Interviewer: The target is a BON domain-containing protein from Rhodobacterales, with this sequence: MPRNVWHRLREAEAVTVTRRLPVQFDLEARTEVATTGPVSLTRVAHQVRQDMWRGLQGVRGFSPAVRVELRTGGVCIIAGGRIDGAAPTEATLHRLQRLLESRAHQGRWLRHAALDPSARERGCACT

The starting binder is: QDFEKIYKKLSKKTKELIDDYFDNVEIDIQDMKEARTLEKLQLAFDDIKLNFKFVLKKVKKNKELRKYLKKEFRKSKRLYKKLKKELQ

Modelled complex:
Amino acid sequence: MPRNVWHRLREAEAVTVTRRLPVQFDLEARTEVATTGPVSLTRVAHQVRQDMWRGLQGVRGFSPAVRVELRTGGVCIIAGGRIDGAAPTEATLHRLQRLLESRAHQGRWLRHAALDPSARERGCACT
Amino acid sequence: QDFEKIYKKLSKKTKELIDDYFDNVEIDIQDMKEARTLEKLQLAFDDIKLNFKFVLKKVKKNKELRKYLKKEFRKSKRLYKKLKKELQ
Repeated sequence: MPRNVWHRLREAEAVTVTRRLPVQFDLEARTEVATTGPVSLTRVAHQVRQDMWRGLQGVRGFSPAVRVELRTGGVCIIAGGRIDGAAPTEATLHRLQRLLESRAHQGRWLRHAALDPSARERGCACT
Repeated sequence: QDFEKIYKKLSKKTKELIDDYFDNVEIDIQDMKEARTLEKLQLAFDDIKLNFKFVLKKVKKNKELRKYLKKEFRKSKRLYKKLKKELQ
């Protein structure tokens, strides 16, 4: 049984995954990534969350959040989260920016999240 | 074997690390089960491996926890191999 709960907030064209409520981006970096077909916003958020979890260990008071917004021709990824206490360092922000701008990571995120007609795999006859 | 006993002794920081790890593995296992191509299956298992190696580095000094994590990883690896055969 998980002891910590990730909160998932769904909107018509966005998903936010956050450790704590309300959603707060004291640390914040953004990127826009072009897509060639439909993607699951939740799976993109999960992929970014995992990479951020590994990359930002040791940031005190940090509660991560990722928001993914649908865009014409792609998605906007907003990553970071809440920091209790001191503001994030420039080094921490730069590490997050580099992660988000990495084409190798972006490619993996999109491959994980890619939807094909099988995204409705159960036939989609009922919901 | 006695995961609850091992877990109770962990520091707050290590409990959070382990909770996050298993949350990630749970999602990755579901992704493996839903994968319809070898590529998606491999991507999900690669995430499990990466997270496993990462967490083992963070808990080097806890032999019981490491043993438990290795046992759970072997279960994930067996599932991966089974699903890989089914897609081939």

Designer: All structures and binding outcomes here are computed predictions, not laboratory measurements.

Interviewer: With Ile27Phe and Leu43Tyr, does the binder become less sticky toward the target?

Designer: Yes, it is predicted to be less sticky, so the starting sequence remains the working design. Phe27 keeps isoleucine's contact with target His46 and also reaches target Thr42 and Arg43. Tyr43 hydrogen-bonds to target Arg108, but loses leucine's packing against target Arg111 and its backbone hydrogen bond to target His112. Either substitution could be responsible.

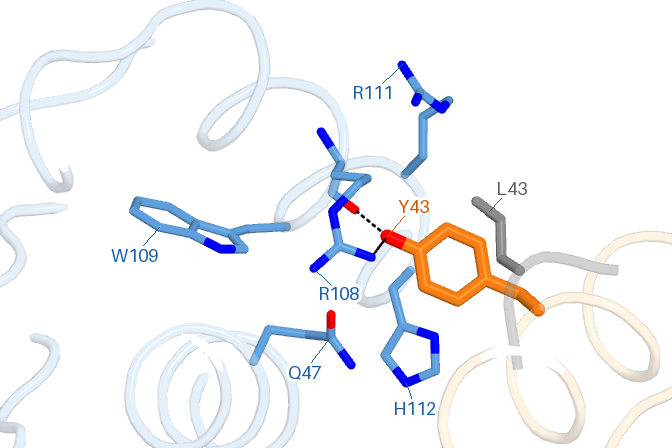
Leu43Tyr, with the old side chain gray, the new one orange, and target residues including Arg108, Arg111 and His112 blue. The close-ups each come from a single predicted structure, whose polar contacts are dashed; only those that persist from model to model count as bonds in the text.

Interviewer: Does the mutant with Ile27His and Asp31His outperform the working design at binding?

Designer: Yes, it outperforms in the predictions and becomes the working design. His27 rests against target His46, as isoleucine does. His31 trades a salt bridge with target Arg43 for packing against it, and binder Arg36 gains a salt bridge to target Asp116. A histidine ring can stack on arginine, which may help, but neither substitution can be credited alone.

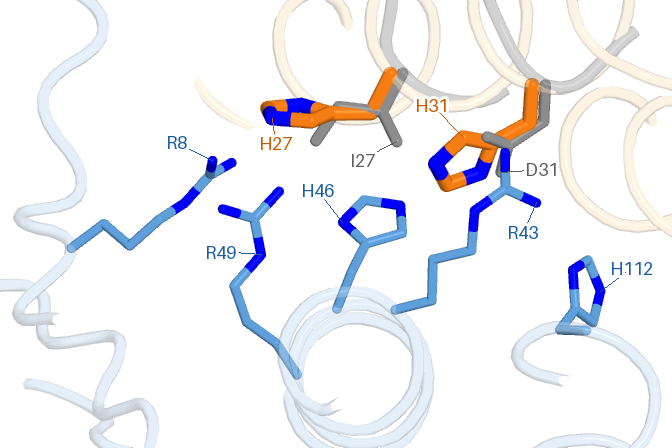
Ile27His and Asp31His beside target Arg43, His46 and Arg49.

Interviewer: Would Asp28Tyr hurt how this binder sticks to the target?

Designer: Yes, it's predicted to hurt, so Asp28 stays. The aspartate hydrogen-bonds to target His46. Tyrosine instead lies against the target's His46, Gln50 and His112 and hydrogen-bonds to its Gln47 and Gln50. Meanwhile binder Asn24 loses its packing with target Gln50, so the bulky ring may be crowding a neighbour.

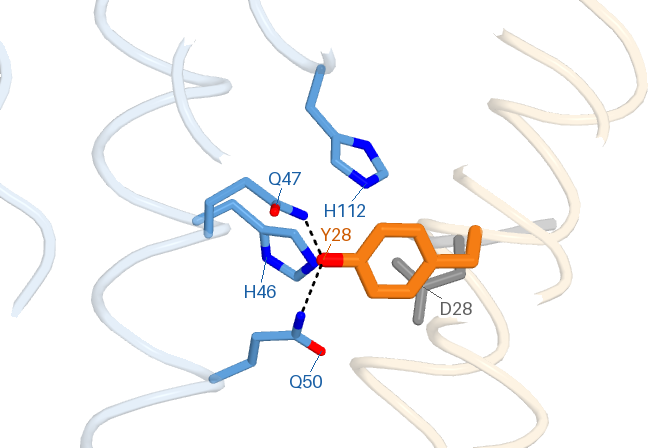
Asp28Tyr among target His46, Gln47, Gln50 and His112.

Interviewer: Do Asp20Trp and Leu43Arg together make the binder less sticky?

Designer: Yes, far less sticky by prediction, and both are dropped. No reliable bound arrangement emerges, so the new contacts are unknown. In the working design, Asp20 forms a salt bridge with target Arg19 and a hydrogen bond with target Trp53, while Leu43 sits against target Arg111 and His112. Removing an acid and adding a positive charge plausibly suits this arginine-rich surface poorly.

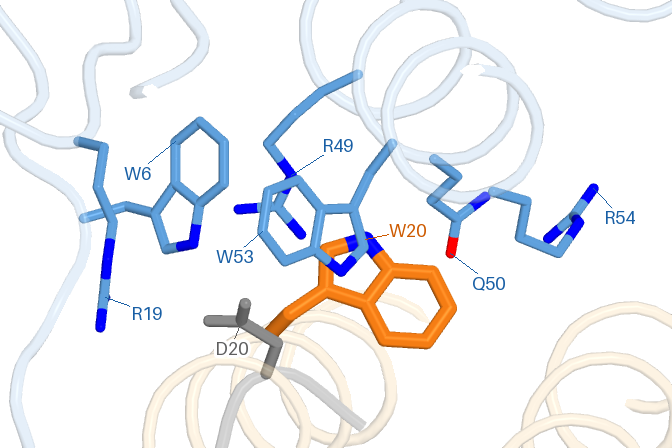
Asp20Trp with target Trp6, Arg19, Arg49 and Trp53.

Interviewer: Does the Glu39Tyr mutant outperform the working design?

Designer: No, it is computed to underperform by a wide margin, so Glu39 stays. Its salt bridge with target Arg111 gives way to a glancing tyrosine contact. Farther off, binder Asp20 switches from target Arg19 to Arg49, and binder Tyr21 comes away from target Trp53. The charge pair may help seat the whole binder.

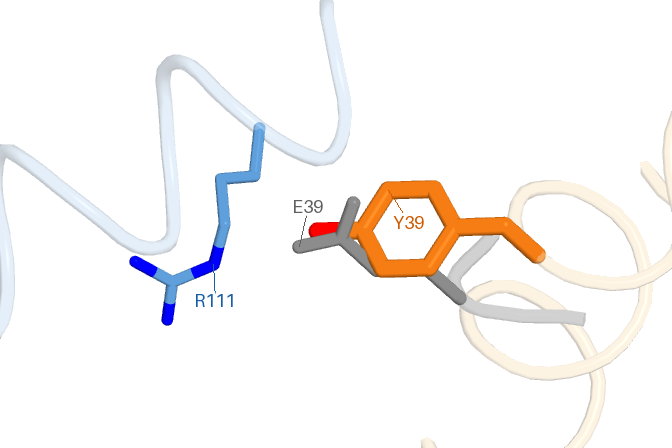
Glu39Tyr and target Arg111.

Interviewer: Would Asp23His hurt binding?

Designer: No, likely no real effect in the model, and Asp23 is retained. The aspartate touches target Asn4 and forms a salt bridge with target Arg49. Histidine touches target Trp6 instead and hydrogen-bonds to the same arginine, apparently a fair exchange.

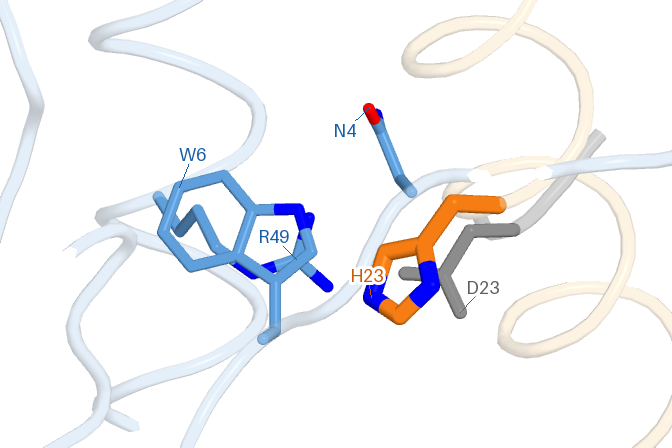
Asp23His near target Asn4, Trp6 and Arg49.

Interviewer: With Phe22Val and Phe54His, does the binder lose stickiness?

Designer: No, it is modelled as equally sticky, and neither is adopted. Val22 gives up phenylalanine's contact with target Met1, while His54 covers the same target residues as Phe54: Trp53, Arg54 and Gln57. That suggests a more polar ring can serve there, although the substitutions could be offsetting each other.

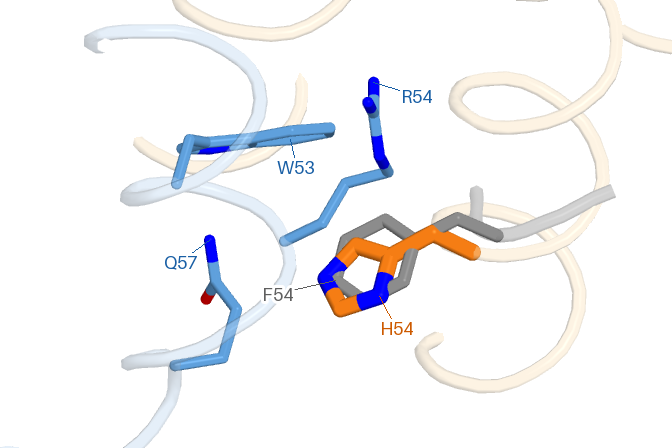
Phe54His against target Trp53, Arg54 and Gln57.

Interviewer: Does Glu39Asp bind better than the working design?

Designer: No, they are predicted to perform alike, so glutamate remains. Aspartate is shorter but still makes the salt bridge to target Arg111. Set beside the tyrosine mutant, this suggests that negative charge matters more here than exact reach.

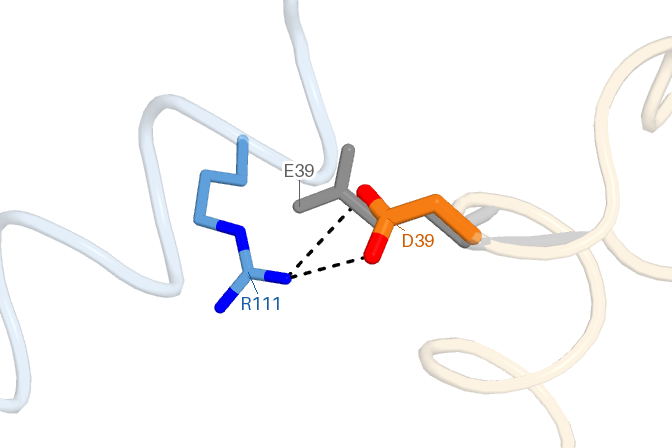
Glu39Asp and target Arg111.

Interviewer: Would Glu34Ala with Asp47Phe hurt how the binder sticks?

Designer: Yes, the pair is predicted to hurt badly and is discarded. The mutant cannot be placed on the target with any certainty. Alanine cannot reproduce Glu34's salt bridge to target Arg43. Nor can phenylalanine supply Asp47's salt bridge to target Arg108 or its hydrogen bonds to target Gln47, Gln50 and His112. Either loss, or the ring's bulk, might be to blame.

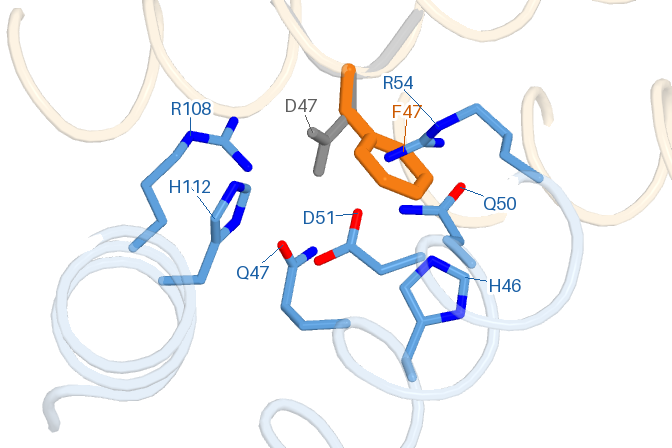
Asp47Phe laid onto the working design's pose, near target Gln47, Gln50, Arg108 and His112.

Interviewer: Is the Asp23Asn mutant less sticky?

Designer: No, it is expected to be just as sticky, and the working design is unchanged. The neutral amide turns the salt bridge with target Arg49 into a hydrogen bond. As with histidine, a polar partner for that arginine seems sufficient at position 23.

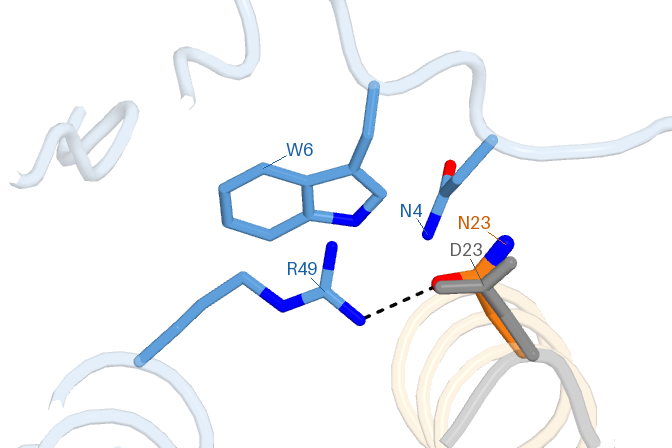
Asp23Asn near target Asn4, Trp6 and Arg49.

Interviewer: Does the mutant carrying Leu17Lys and Tyr21Gln outperform the working design?

Designer: No, it underperforms in the predictions and is set aside. Leu17 and Tyr21 both press against target Trp53, whereas lysine and glutamine only graze it. Flexible polar side chains probably make a poorer cover for the broad indole ring, though their separate effects are unknown.

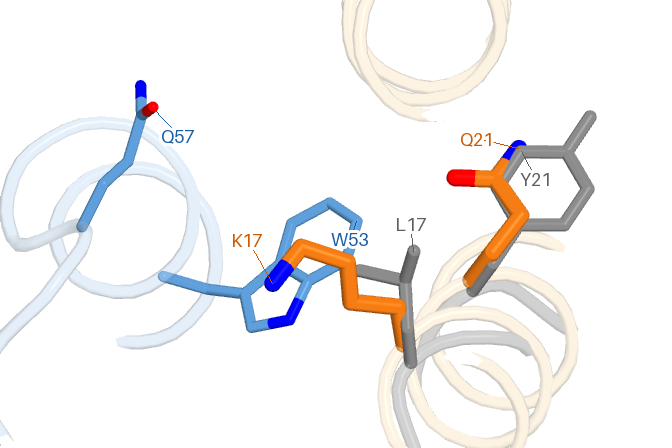
Leu17Lys and Tyr21Gln beside target Trp53 and Gln57.

Interviewer: Would Asn51Gln weaken the binder's hold?

Designer: Yes, the predicted loss is large, so Asn51 stays. Glutamine keeps the hydrogen bonds to target Gln50 and Arg54 but loses the packing against target Trp53. Binder Tyr21 also leaves that tryptophan, and binder Leu43 loses its backbone hydrogen bond to target His112. Fitting in the extra methylene may shift both contacting helices.

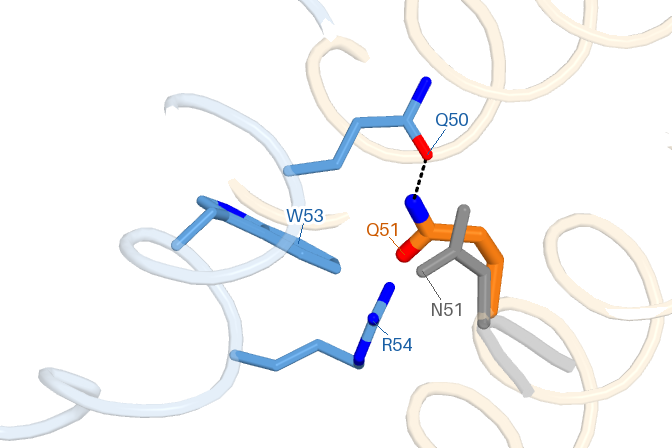
Asn51Gln with target Gln50, Trp53 and Arg54.

Interviewer: With His27Val, does the binder become less sticky?

Designer: No, it is predicted to become stickier, and Val27 joins the working design. Both side chains lie against target His46, and a compact nonpolar one may fit more comfortably. The contacts don't really explain the gain, especially as binder Asp23 loses its salt bridge to target Arg49.

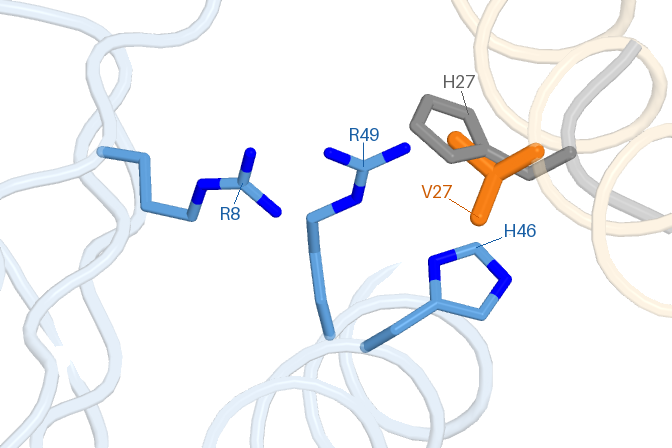
His27Val near target Arg8, His46 and Arg49.

Interviewer: Does Asn24Leu outperform this new working design?

Designer: Yes, it is computed to outperform, and it is carried forward. Asparagine hydrogen-bonds to target Arg49 and touches target Gln50. Leucine gives up that bond but nestles against both residues and target Trp53, probably extending the nonpolar patch around the indole. Binder Asp23 also regains its salt bridge, and binder Asp20 moves its hydrogen bond from target Trp53 to Trp6.

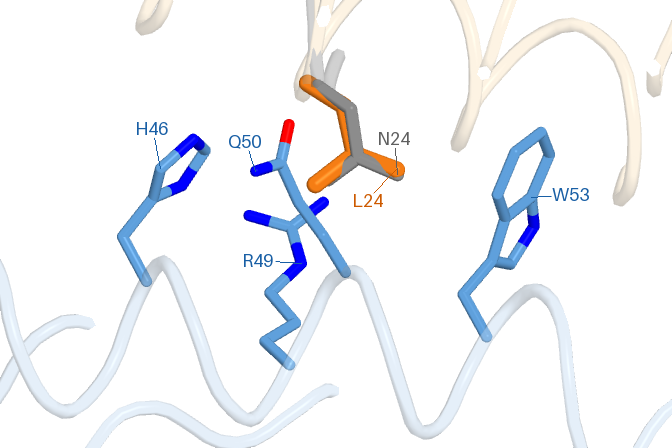
Asn24Leu among target His46, Arg49, Gln50 and Trp53.

Interviewer: Would Lys58Thr hurt binding?

Designer: No, no real effect is expected, and Lys58 is kept. Lysine leans on target Gln57, while the shorter threonine makes no lasting contact. Binder Asp19 gains a salt bridge to target Arg3, so the lost contact may be either minor or compensated.

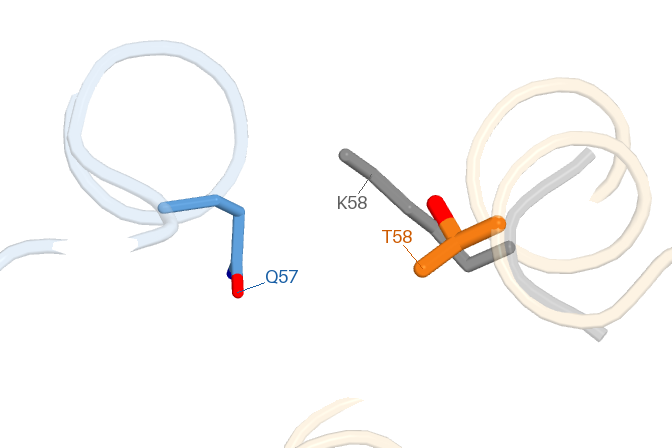
Lys58Thr and target Gln57.

Interviewer: Does Asn51Asp leave the binder less sticky?

Designer: No, it is equally sticky in the model, so asparagine remains. Aspartate replaces the hydrogen bonds with packing against target Gln50 and a salt bridge to target Arg54, while binder Asp47 loses its bridge to target Arg108. Unlike glutamine, it preserves asparagine's length and the contact with target Trp53, which points to size as the constraint.

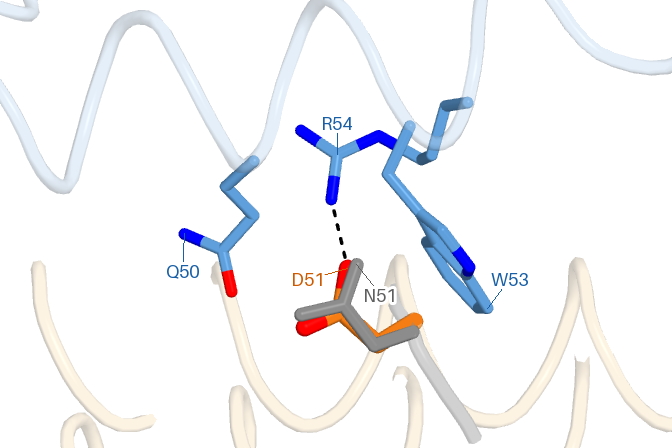
Asn51Asp with target Gln50, Trp53 and Arg54.

Interviewer: Does the Lys40Asp mutant outperform the working design?

Designer: No, their predicted binding is alike, and Lys40 stays. Lysine sits near the like charge of target Arg43 but hydrogen-bonds to the backbone of target Ala114. Aspartate forms a salt bridge with target Arg120 instead. The better charge match may merely balance the lost bond.

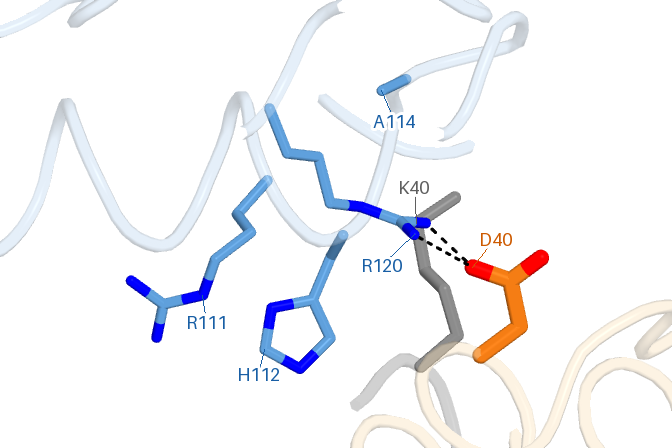
Lys40Asp near target Arg111, His112, Ala114 and Arg120.

Interviewer: Which design is best overall?

Designer: The one carrying Asn24Leu, Ile27Val and Asp31His relative to the start. It is predicted to bind far better than the starting binder, with a confidently modelled interface. Its sequence is: QDFEKIYKKLSKKTKELIDDYFDLVEVDIQHMKEARTLEKLQLAFDDIKLNFKFVLKKVKKNKELRKYLKKEFRKSKRLYKKLKKELQ

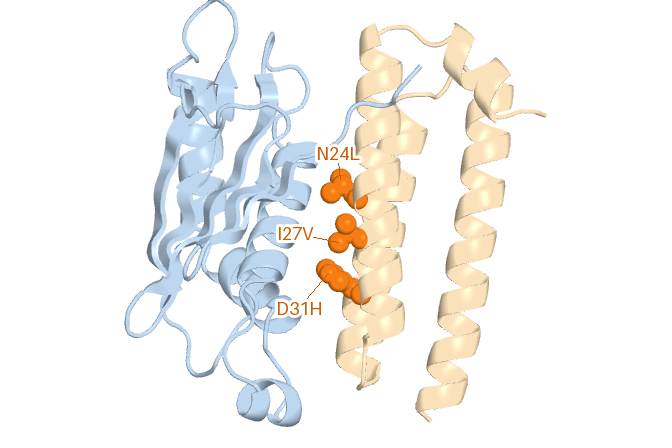
The whole final complex, with the target pale blue, the binder pale orange and the side chains that differ from the start as orange spheres.

Interviewer: What does this target want from a binder?

Designer: The predictions favor an interface built on the binder's second and third helices, with nonpolar cover for target Trp53 from Leu17, Tyr21, Leu24 and a ring at position 54. They favor compact valine over histidine at 27, against target His46, and asparagine or aspartate at 51. Binder His31 rests on target Arg43, though its own contribution is unresolved.

They also favor acids facing the target's arginines. The clearest case is binder position 39, where either acid serves, although its bridge to target Arg111 is not among the final design's contacts. Binder Asp20, Glu34 and Asp47 pair with target Arg19, Arg43 and Arg108 respectively and look worth keeping, on evidence from double mutants only. Binder positions 23, 40 and 58 tolerate the alternatives tried.

The predictions argue against lengthening residue 51, placing tyrosine at 28 or 39, putting aromatic bulk at both 27 and 43, or making both 17 and 21 flexible and polar. Extra contacts from a larger side chain do not by themselves mean better predicted binding.